# A nanobody against CutA, residue by residue

Let's begin with an arginine. It sits on a helix of our target, the divalent-cation tolerance protein CutA from a Hyphomicrobiales bacterium, in a site that also takes in a proline-containing loop and aromatic side chains on a strand.

Here is the target: MESENDDIVFIYTTFADTQQARRLGAKLIREKLAGCVNIFPGMVSLYEWEGEMQTGNEAAMIIKTRRKRLEAALCRARELHPYETPALMVLPCEFTDETYAKWLISATPAGGS

And here is the starting nanobody: QVQLQESGGGLVQAGGSLRLSCKASGITVSISAMTWYRQAPGKERELVALINSNDVEDTVDSVKGRFTISRDNVQNTVYLEMNNLKPEDTAVYYCNAGGGFAGREYWGQGTQVTVSS

Folding the sequences together gives this model.
């Protein structure tokens, strides 16, 4: 069953700046829904909108959590996100160092495991 | 066309209060992420408070308990109520709106808040 597969997963999302990212990331960590977040400033977004090429200066964030908390973390991130239509994409993690994975799982307790 | 106009700034003594307003047109504040930023001379712009489309409010630690963000959907206006003001709160305050899509944002022209000691 997939619920017994307790590997590490990433949630990728973006923000207008690192300050918005830090606010959401800190809440997820405080609520034990993420063990760590990595925030990357200076992300340039490029996309087409209404026939015009758009470019934006943003921040990207990788939220690191355990699979057993993924649904809760996604739900909370969507609730808290400053964007109306945020990018919230799950990236699988093929391998995580055992010591690091144990730490991340300990930081994201899941009841009744 | 999106336009944001801040008002309510001014000079106030420490311990005093001000209420900033951000009136929006061309965007609906009830379904947008609305954020207040401030910038003091020589410093980087910093986030102060936000309210997202789900009515979740967030206020940074340096002003928590003193500043409150809110919105009035009838007036299409967002407010920043500032109490117990301190000299370090002196800055130009800017209203920011997310246009509902990543990377799209709109800025007001700013309103000056000066807190004398």
């Amino acid at each position: 069953m997939e619920s017994e597969n307790d590997d590490i997963v990433f949630i990728y999302t973006t923000f207008a700046d690192t300050q918005q990212a830090r606010r959401l990331g800190a809440k997820l960590i405080r609520e034990k829904l993420a063990g760590c977040v990595n925030i990357f400033p200076g992300m340039v977004s490029l996309y087409e909108w209404e026939g015009e090429m758009q470019t934006g200066n943003e921040a990207a964030m990788i939220i690191k959590t355990r699979r057993k908390r993924l649904e809760a973390a996604l739900c909370r991130a969507r609730e808290l996100h400053p964007y109306e239509t945020p990018a919230l994409m799950v990236l699988p993690c093929e391998f995580t160092d055992e010591t690091y994975a144990k730490w991340l799982i300990s930081a994201t307790p899941a009841g009744g495991s | 066309q999106v336009q944001l106009q801040e008002s309510g700034g001014g000079l106030v003594q420490a311990g005093g209060s001000l209420r900033l307003s951000c009136k929006a047109s061309g965007i609906t504040v009830s379904i947008s992420a609305m954020t207040w930023y401030r910038q003091a001379p020589g410093k980087e712009r910093e986030l102060v408070a936000l309210i997202n489309s789900n009515d979740v409010e967030d206020t940074v630690d340096s002003v928590k308990g003193r500043f409150t963000i809110s919105r009035d959907n009838v007036q299409n206006t967002v407010y920043l109520e500032m109490n117990n003001l301190k000299p370090e709160d002196t800055a130009v305050y800017y209203c920011n709106a997310g246009g509902g899509f990543a990377g799209r944002e709109y800025w007001g022209q700013g309103t000056q808040v000066t807190v004398s000691s």

Every structure I describe, and every effect on binding, is computed rather than measured.

That arginine is the target's Arg23, and together with Lys27 it faces the nanobody's CDR2 loop. CDR3 reaches toward the target's Tyr47 and Trp49 and its loop from Pro82 to Thr85. Each round makes replacements in the best nanobody so far, which I call the parent sequence, and is compared with it.

## The basic helix and the aromatic strand

We first change Asp58 to Arg in CDR2, and predicted binding is greatly reduced. The aspartate forms salt bridges with the target's Arg23 and Lys27. The variant cannot be placed reliably, but repulsion between positive charges is the likely trouble. Asp58 stays.

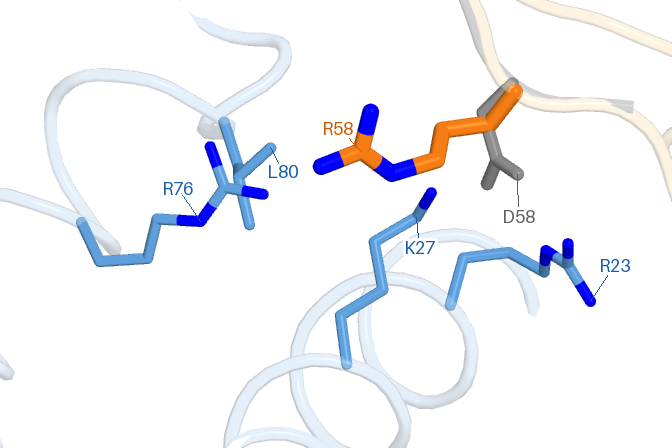
Asp58 to Arg, overlaid on the parent's pose, with the old side chain gray, the new one orange and target residues, including Arg23 and Lys27, blue. These views use one predicted model apiece and draw its polar contacts as dashes; only those that persist from model to model count as bonds in the text.

In CDR3, Arg104 to Thr leaves predicted binding essentially unchanged. Packing against the target's Trp49 gives way to a hydrogen bond with its Tyr47, perhaps an even trade. We keep the arginine.

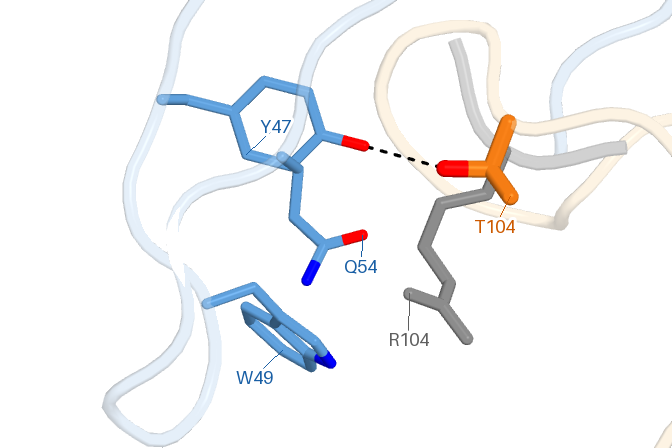
Arg104 to Thr, with target Tyr47 and Trp49.

Next comes Asp58 to Glu, which is far inferior by the score. No trustworthy pose emerges, so contacts cannot tell us why. Glutamate has the same charge and is one carbon longer, which suggests that reach matters too. The parent sequence stands.

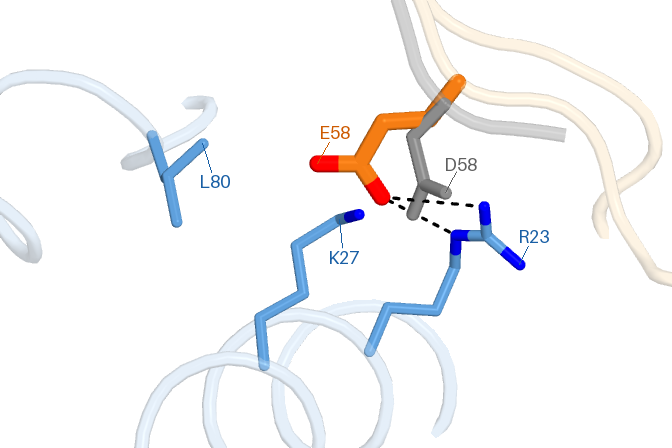
Asp58 to Glu, with target Arg23, Lys27 and Leu80.

## CDR3 along the target's loop

Changing Gly98 to Asn is predicted to stabilize the complex. Glycine has no lasting contact, whereas asparagine lies against the target's Tyr83, plausibly filling empty space. Elsewhere, binder Leu50 gains contact with target Gln20, while binder Gly100 loses its backbone hydrogen bond to target Thr85. Asn98 is carried forward.

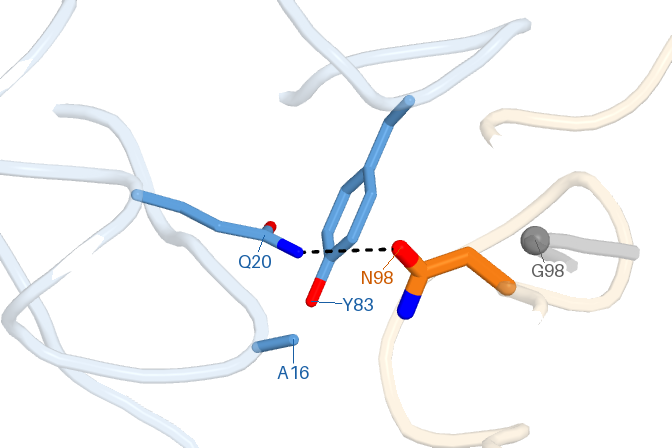
Gly98 to Asn, with target Gln20 and Tyr83.

With Gly100 to Lys, predicted binding is improved. The glycine now only grazes the target's Glu84 and Thr85, and lysine restores the backbone-to-backbone hydrogen bond with Thr85. A residue less flexible than glycine may hold the main chain in place. Lys100 joins the parent sequence.

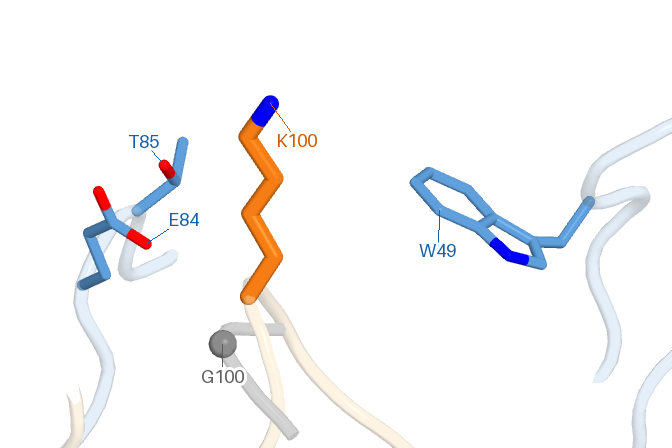
Gly100 to Lys, with target Glu84 and Thr85.

## Facing Arg23 and Lys27

On this parent we try Asp58 to Glu, and it is predicted to destabilize the complex severely. Aspartate rests against the target's Arg23 and Lys27 and pairs with their charges. Glutamate keeps only the salt bridge to Arg23, and binder Val60 loses its contact with that arginine. The longer side chain apparently fits poorly, so we drop it.

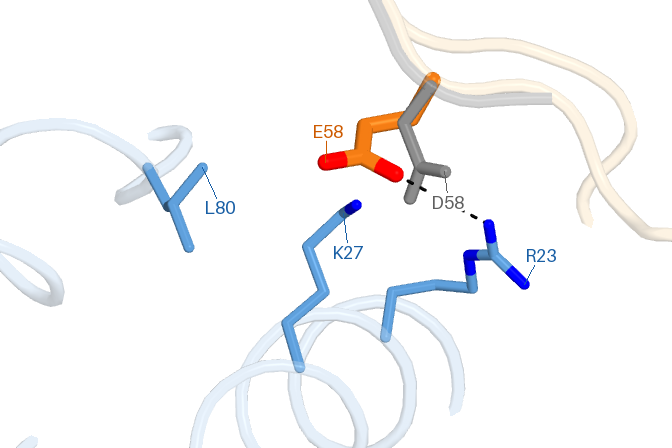
Asp58 to Glu, beside target Arg23 and Lys27.

The next round combines Thr35 to Val in CDR1 with Asp58 to Ala, and is far inferior by the score. Either residue at position 35 merely brushes the target's Gln20. Alanine still touches target Arg23 but cannot form salt bridges. Binder Val60 also leaves Arg23, and binder Asn98 loses a hydrogen bond to Gln20. I suspect the missing charge, though this round does not separate the replacements. Neither is kept.

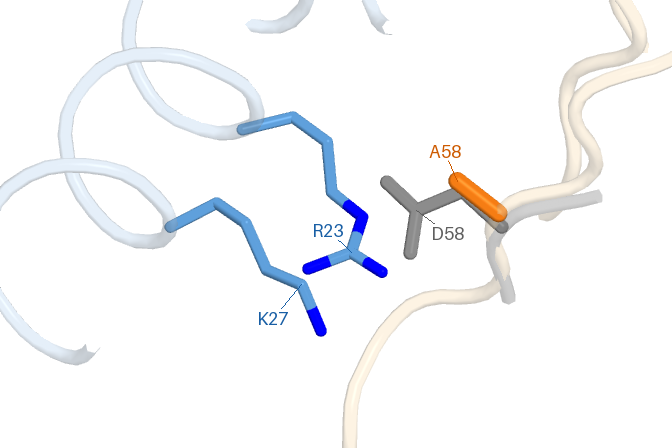
Asp58 to Ala, with target Arg23 and Lys27.

## Around Trp49 and Glu84

Take Ile31 to Val in CDR1 with Phe101 to Ser in CDR3: predicted binding is about the same. Position 31 stays at the fringe of the target's Glu84. Position 101 exchanges target Trp49 for Thr85, and binder Arg104 gains a backbone hydrogen bond to target Tyr47. The contact between aromatic rings seems replaceable, but the parent sequence remains.

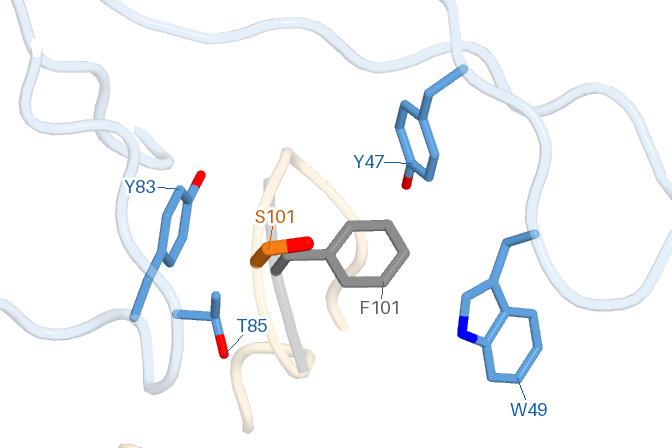
Phe101 to Ser, with target Tyr47, Trp49 and Thr85.

Ser53 to Asp in CDR2, Phe101 to Ala and Ala102 to Asn together come out level by the score. Ala101 contacts target Thr85 in place of Trp49. Where Ala102 offers a backbone hydrogen bond to target Tyr47, asparagine both bonds to that residue and leans on it, and binder positions 102 and 103 gain backbone hydrogen bonds to target Tyr83. Asp53, however, brings a negative charge near target Glu84, which may cancel the gains. None is retained.

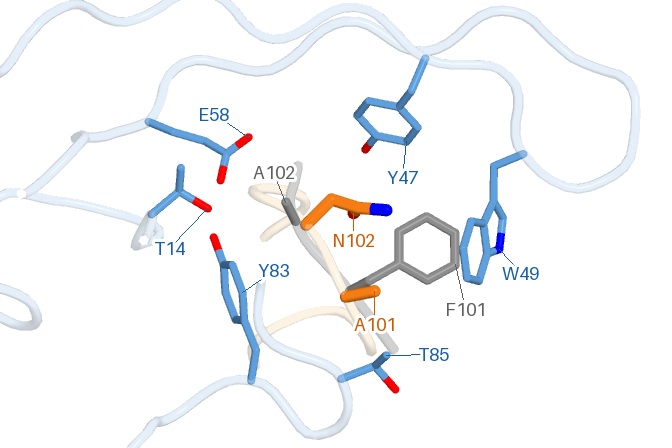
Ala102 to Asn and Phe101 to Ala, with target Tyr47, Trp49, Tyr83 and Thr85.

Lys100 to Arg makes little difference to predicted binding. Arginine keeps the backbone bond to the target's Thr85 and adds a backbone bond and a salt bridge with Glu84. The cost of taking charged groups out of water might offset those additions. We stay with lysine.

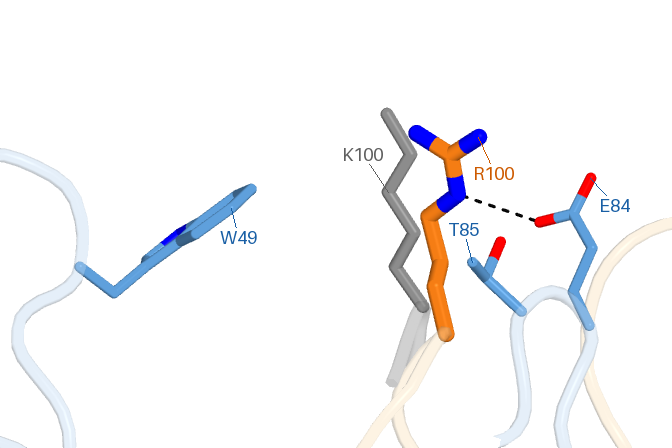
Lys100 to Arg, with target Glu84 and Thr85.

Now we pair Ser53 to Tyr with Phe101 to Arg, and the result is superior by the score. Serine hardly reaches the target's Glu84, while the broad tyrosine ring lies against both Tyr83 and Glu84. Arg101 keeps the contact with target Trp49 and adds Tyr47, as suits a cation beside aromatic rings. Binder Gly103 also gains a backbone hydrogen bond to Tyr83. Either replacement could be responsible, and both go forward.

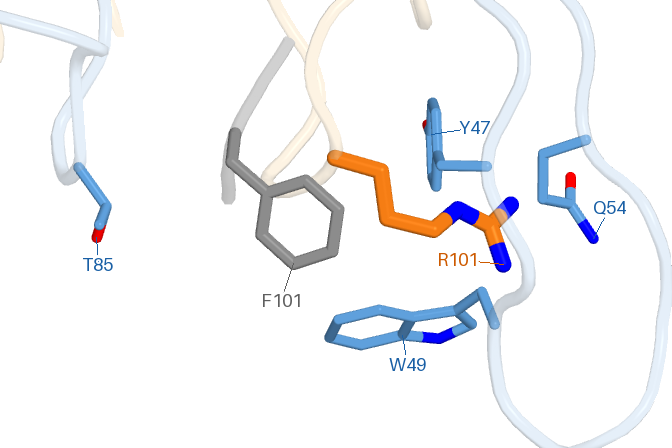
Phe101 to Arg, with target Tyr47 and Trp49.

## CDR2 around Pro82 and Glu79

When we change Leu50 to Phe, predicted binding is sharply reduced. Leucine nestles against the target's Gln20 and Pro82, but phenylalanine finds no stable contact. Binder Leu47 and Asp58 lose their packing with target Arg23, as does binder Arg101 with target Tyr47. The ring is probably too bulky, and leucine stays.

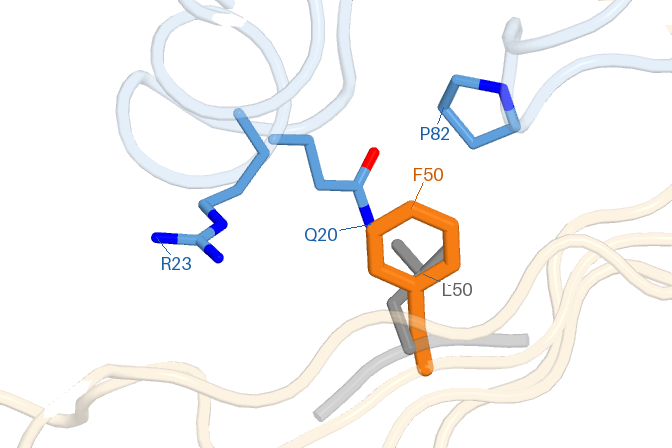
Leu50 to Phe, with target Gln20, Arg23 and Pro82.

Together, Ala33 to Thr in CDR1, Leu50 to Ile and Val56 to Gly are predicted to destabilize the complex. Thr33 stays against the target's Pro82 and adds a hydrogen bond to its backbone, and binder Tyr37 gains packing with target Asp17. But Ile50 abandons target Gln20 and Pro82 for Arg23, and Gly56 gives up a faint touch on target Glu79 and Leu80. Binder Leu47 and Thr59 lose contacts with Arg23, and binder Asn52 loses its bond to Glu79. The losses appear to dominate, though I cannot blame any one replacement. We discard the set.

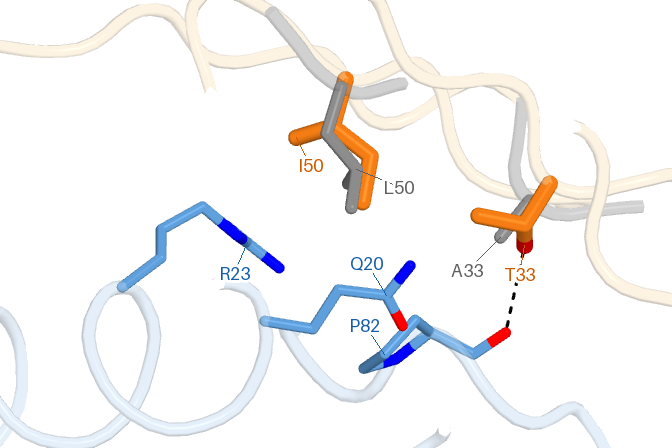
Leu50 to Ile and Ala33 to Thr, with target Gln20, Arg23 and Pro82.

With Val29 to Ser in CDR1, Asn54 to Arg and Val56 to Ile, predicted binding is improved. Position 29 has no persistent contact before or after. Arg54 lies along the target's Glu79, replacing a hydrogen bond to its backbone, and the larger Ile56 settles against Glu79 and Leu80. Binder Ser32 gains hydrogen bonds to the backbone of target Pro82 and Glu84, and binder Ala33 pairs its backbone with that of Pro82. Meanwhile, binder Arg101 loses target Tyr47, and binder Gly103 its bond to target Tyr83. A closer fit of CDR1 and CDR2 may explain the gain, and the whole set enters the parent sequence.

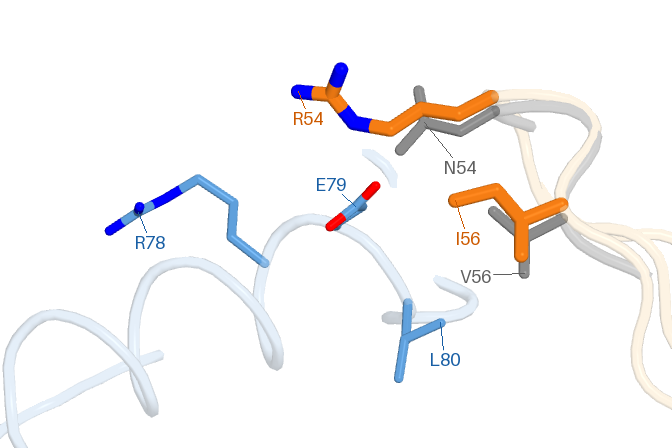
Val56 to Ile and Asn54 to Arg, with target Arg78, Glu79 and Leu80.

## Beside Trp49 and Gln20

Arg101 to Ile is roughly neutral by the score. Isoleucine keeps the contact with the target's Thr85 and adds Trp49, consistent with a position that accepts varied side chains. Arg101 remains.

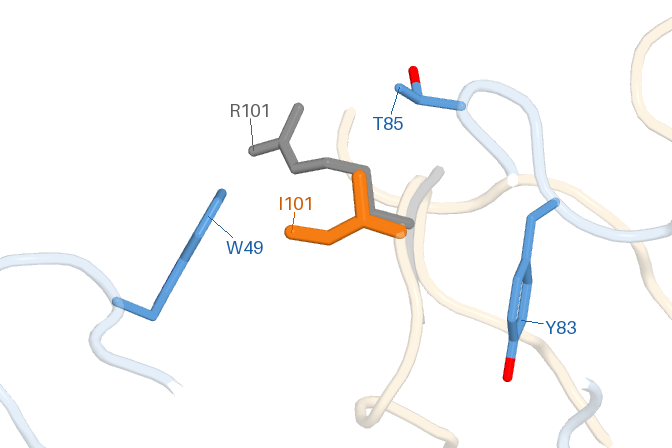
Arg101 to Ile, with target Trp49 and Thr85.

After Thr35 to Ile, predicted binding is practically unchanged. A glancing touch on the target's Gln20 becomes real packing, but a hydrocarbon against a polar amide may earn little. Thr35 remains.

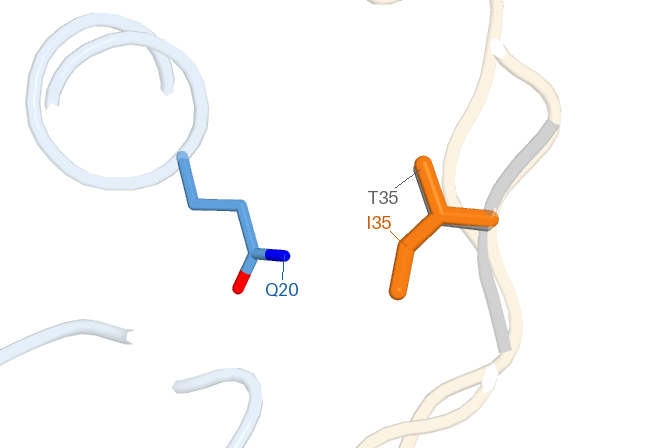
Thr35 to Ile, with target Gln20.

## The whole interface

The best design carries Val29 to Ser, Ser53 to Tyr, Asn54 to Arg, Val56 to Ile, Gly98 to Asn, Gly100 to Lys and Phe101 to Arg. It is far superior to the start by the score, and its interface is modelled with confidence.

Its sequence is: QVQLQESGGGLVQAGGSLRLSCKASGITSSISAMTWYRQAPGKERELVALINYRDIEDTVDSVKGRFTISRDNVQNTVYLEMNNLKPEDTAVYYCNANGKRAGREYWGQGTQVTVSS

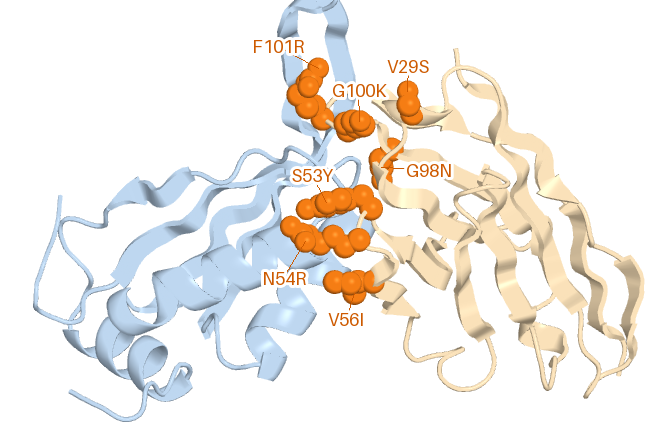
The final complex, with the target pale blue, the binder pale orange and side chains that differ from the start as orange spheres.

So what does CutA want from a binder? The predictions favor a short acid, Asp58, against the target's Arg23, and Leu50 against its Gln20 and Pro82. Binder Tyr37, Leu47 and Asn52 supply surrounding contacts, though no round varies them.

Along the target's loop, the predictions favor Asn98 beside Tyr83, and lysine or arginine at position 100, bonded through its backbone to Thr85. They also favor Tyr53 over target Tyr83 and Glu84, and Arg54 and Ile56 at target Glu79, although that evidence comes from combined replacements. Binder position 101 looks permissive, and extra contacts alone do not guarantee better predicted binding.

Above all, the predictions argue against reversing, lengthening or probably removing the acid at binder position 58, and against putting a bulky ring at position 50.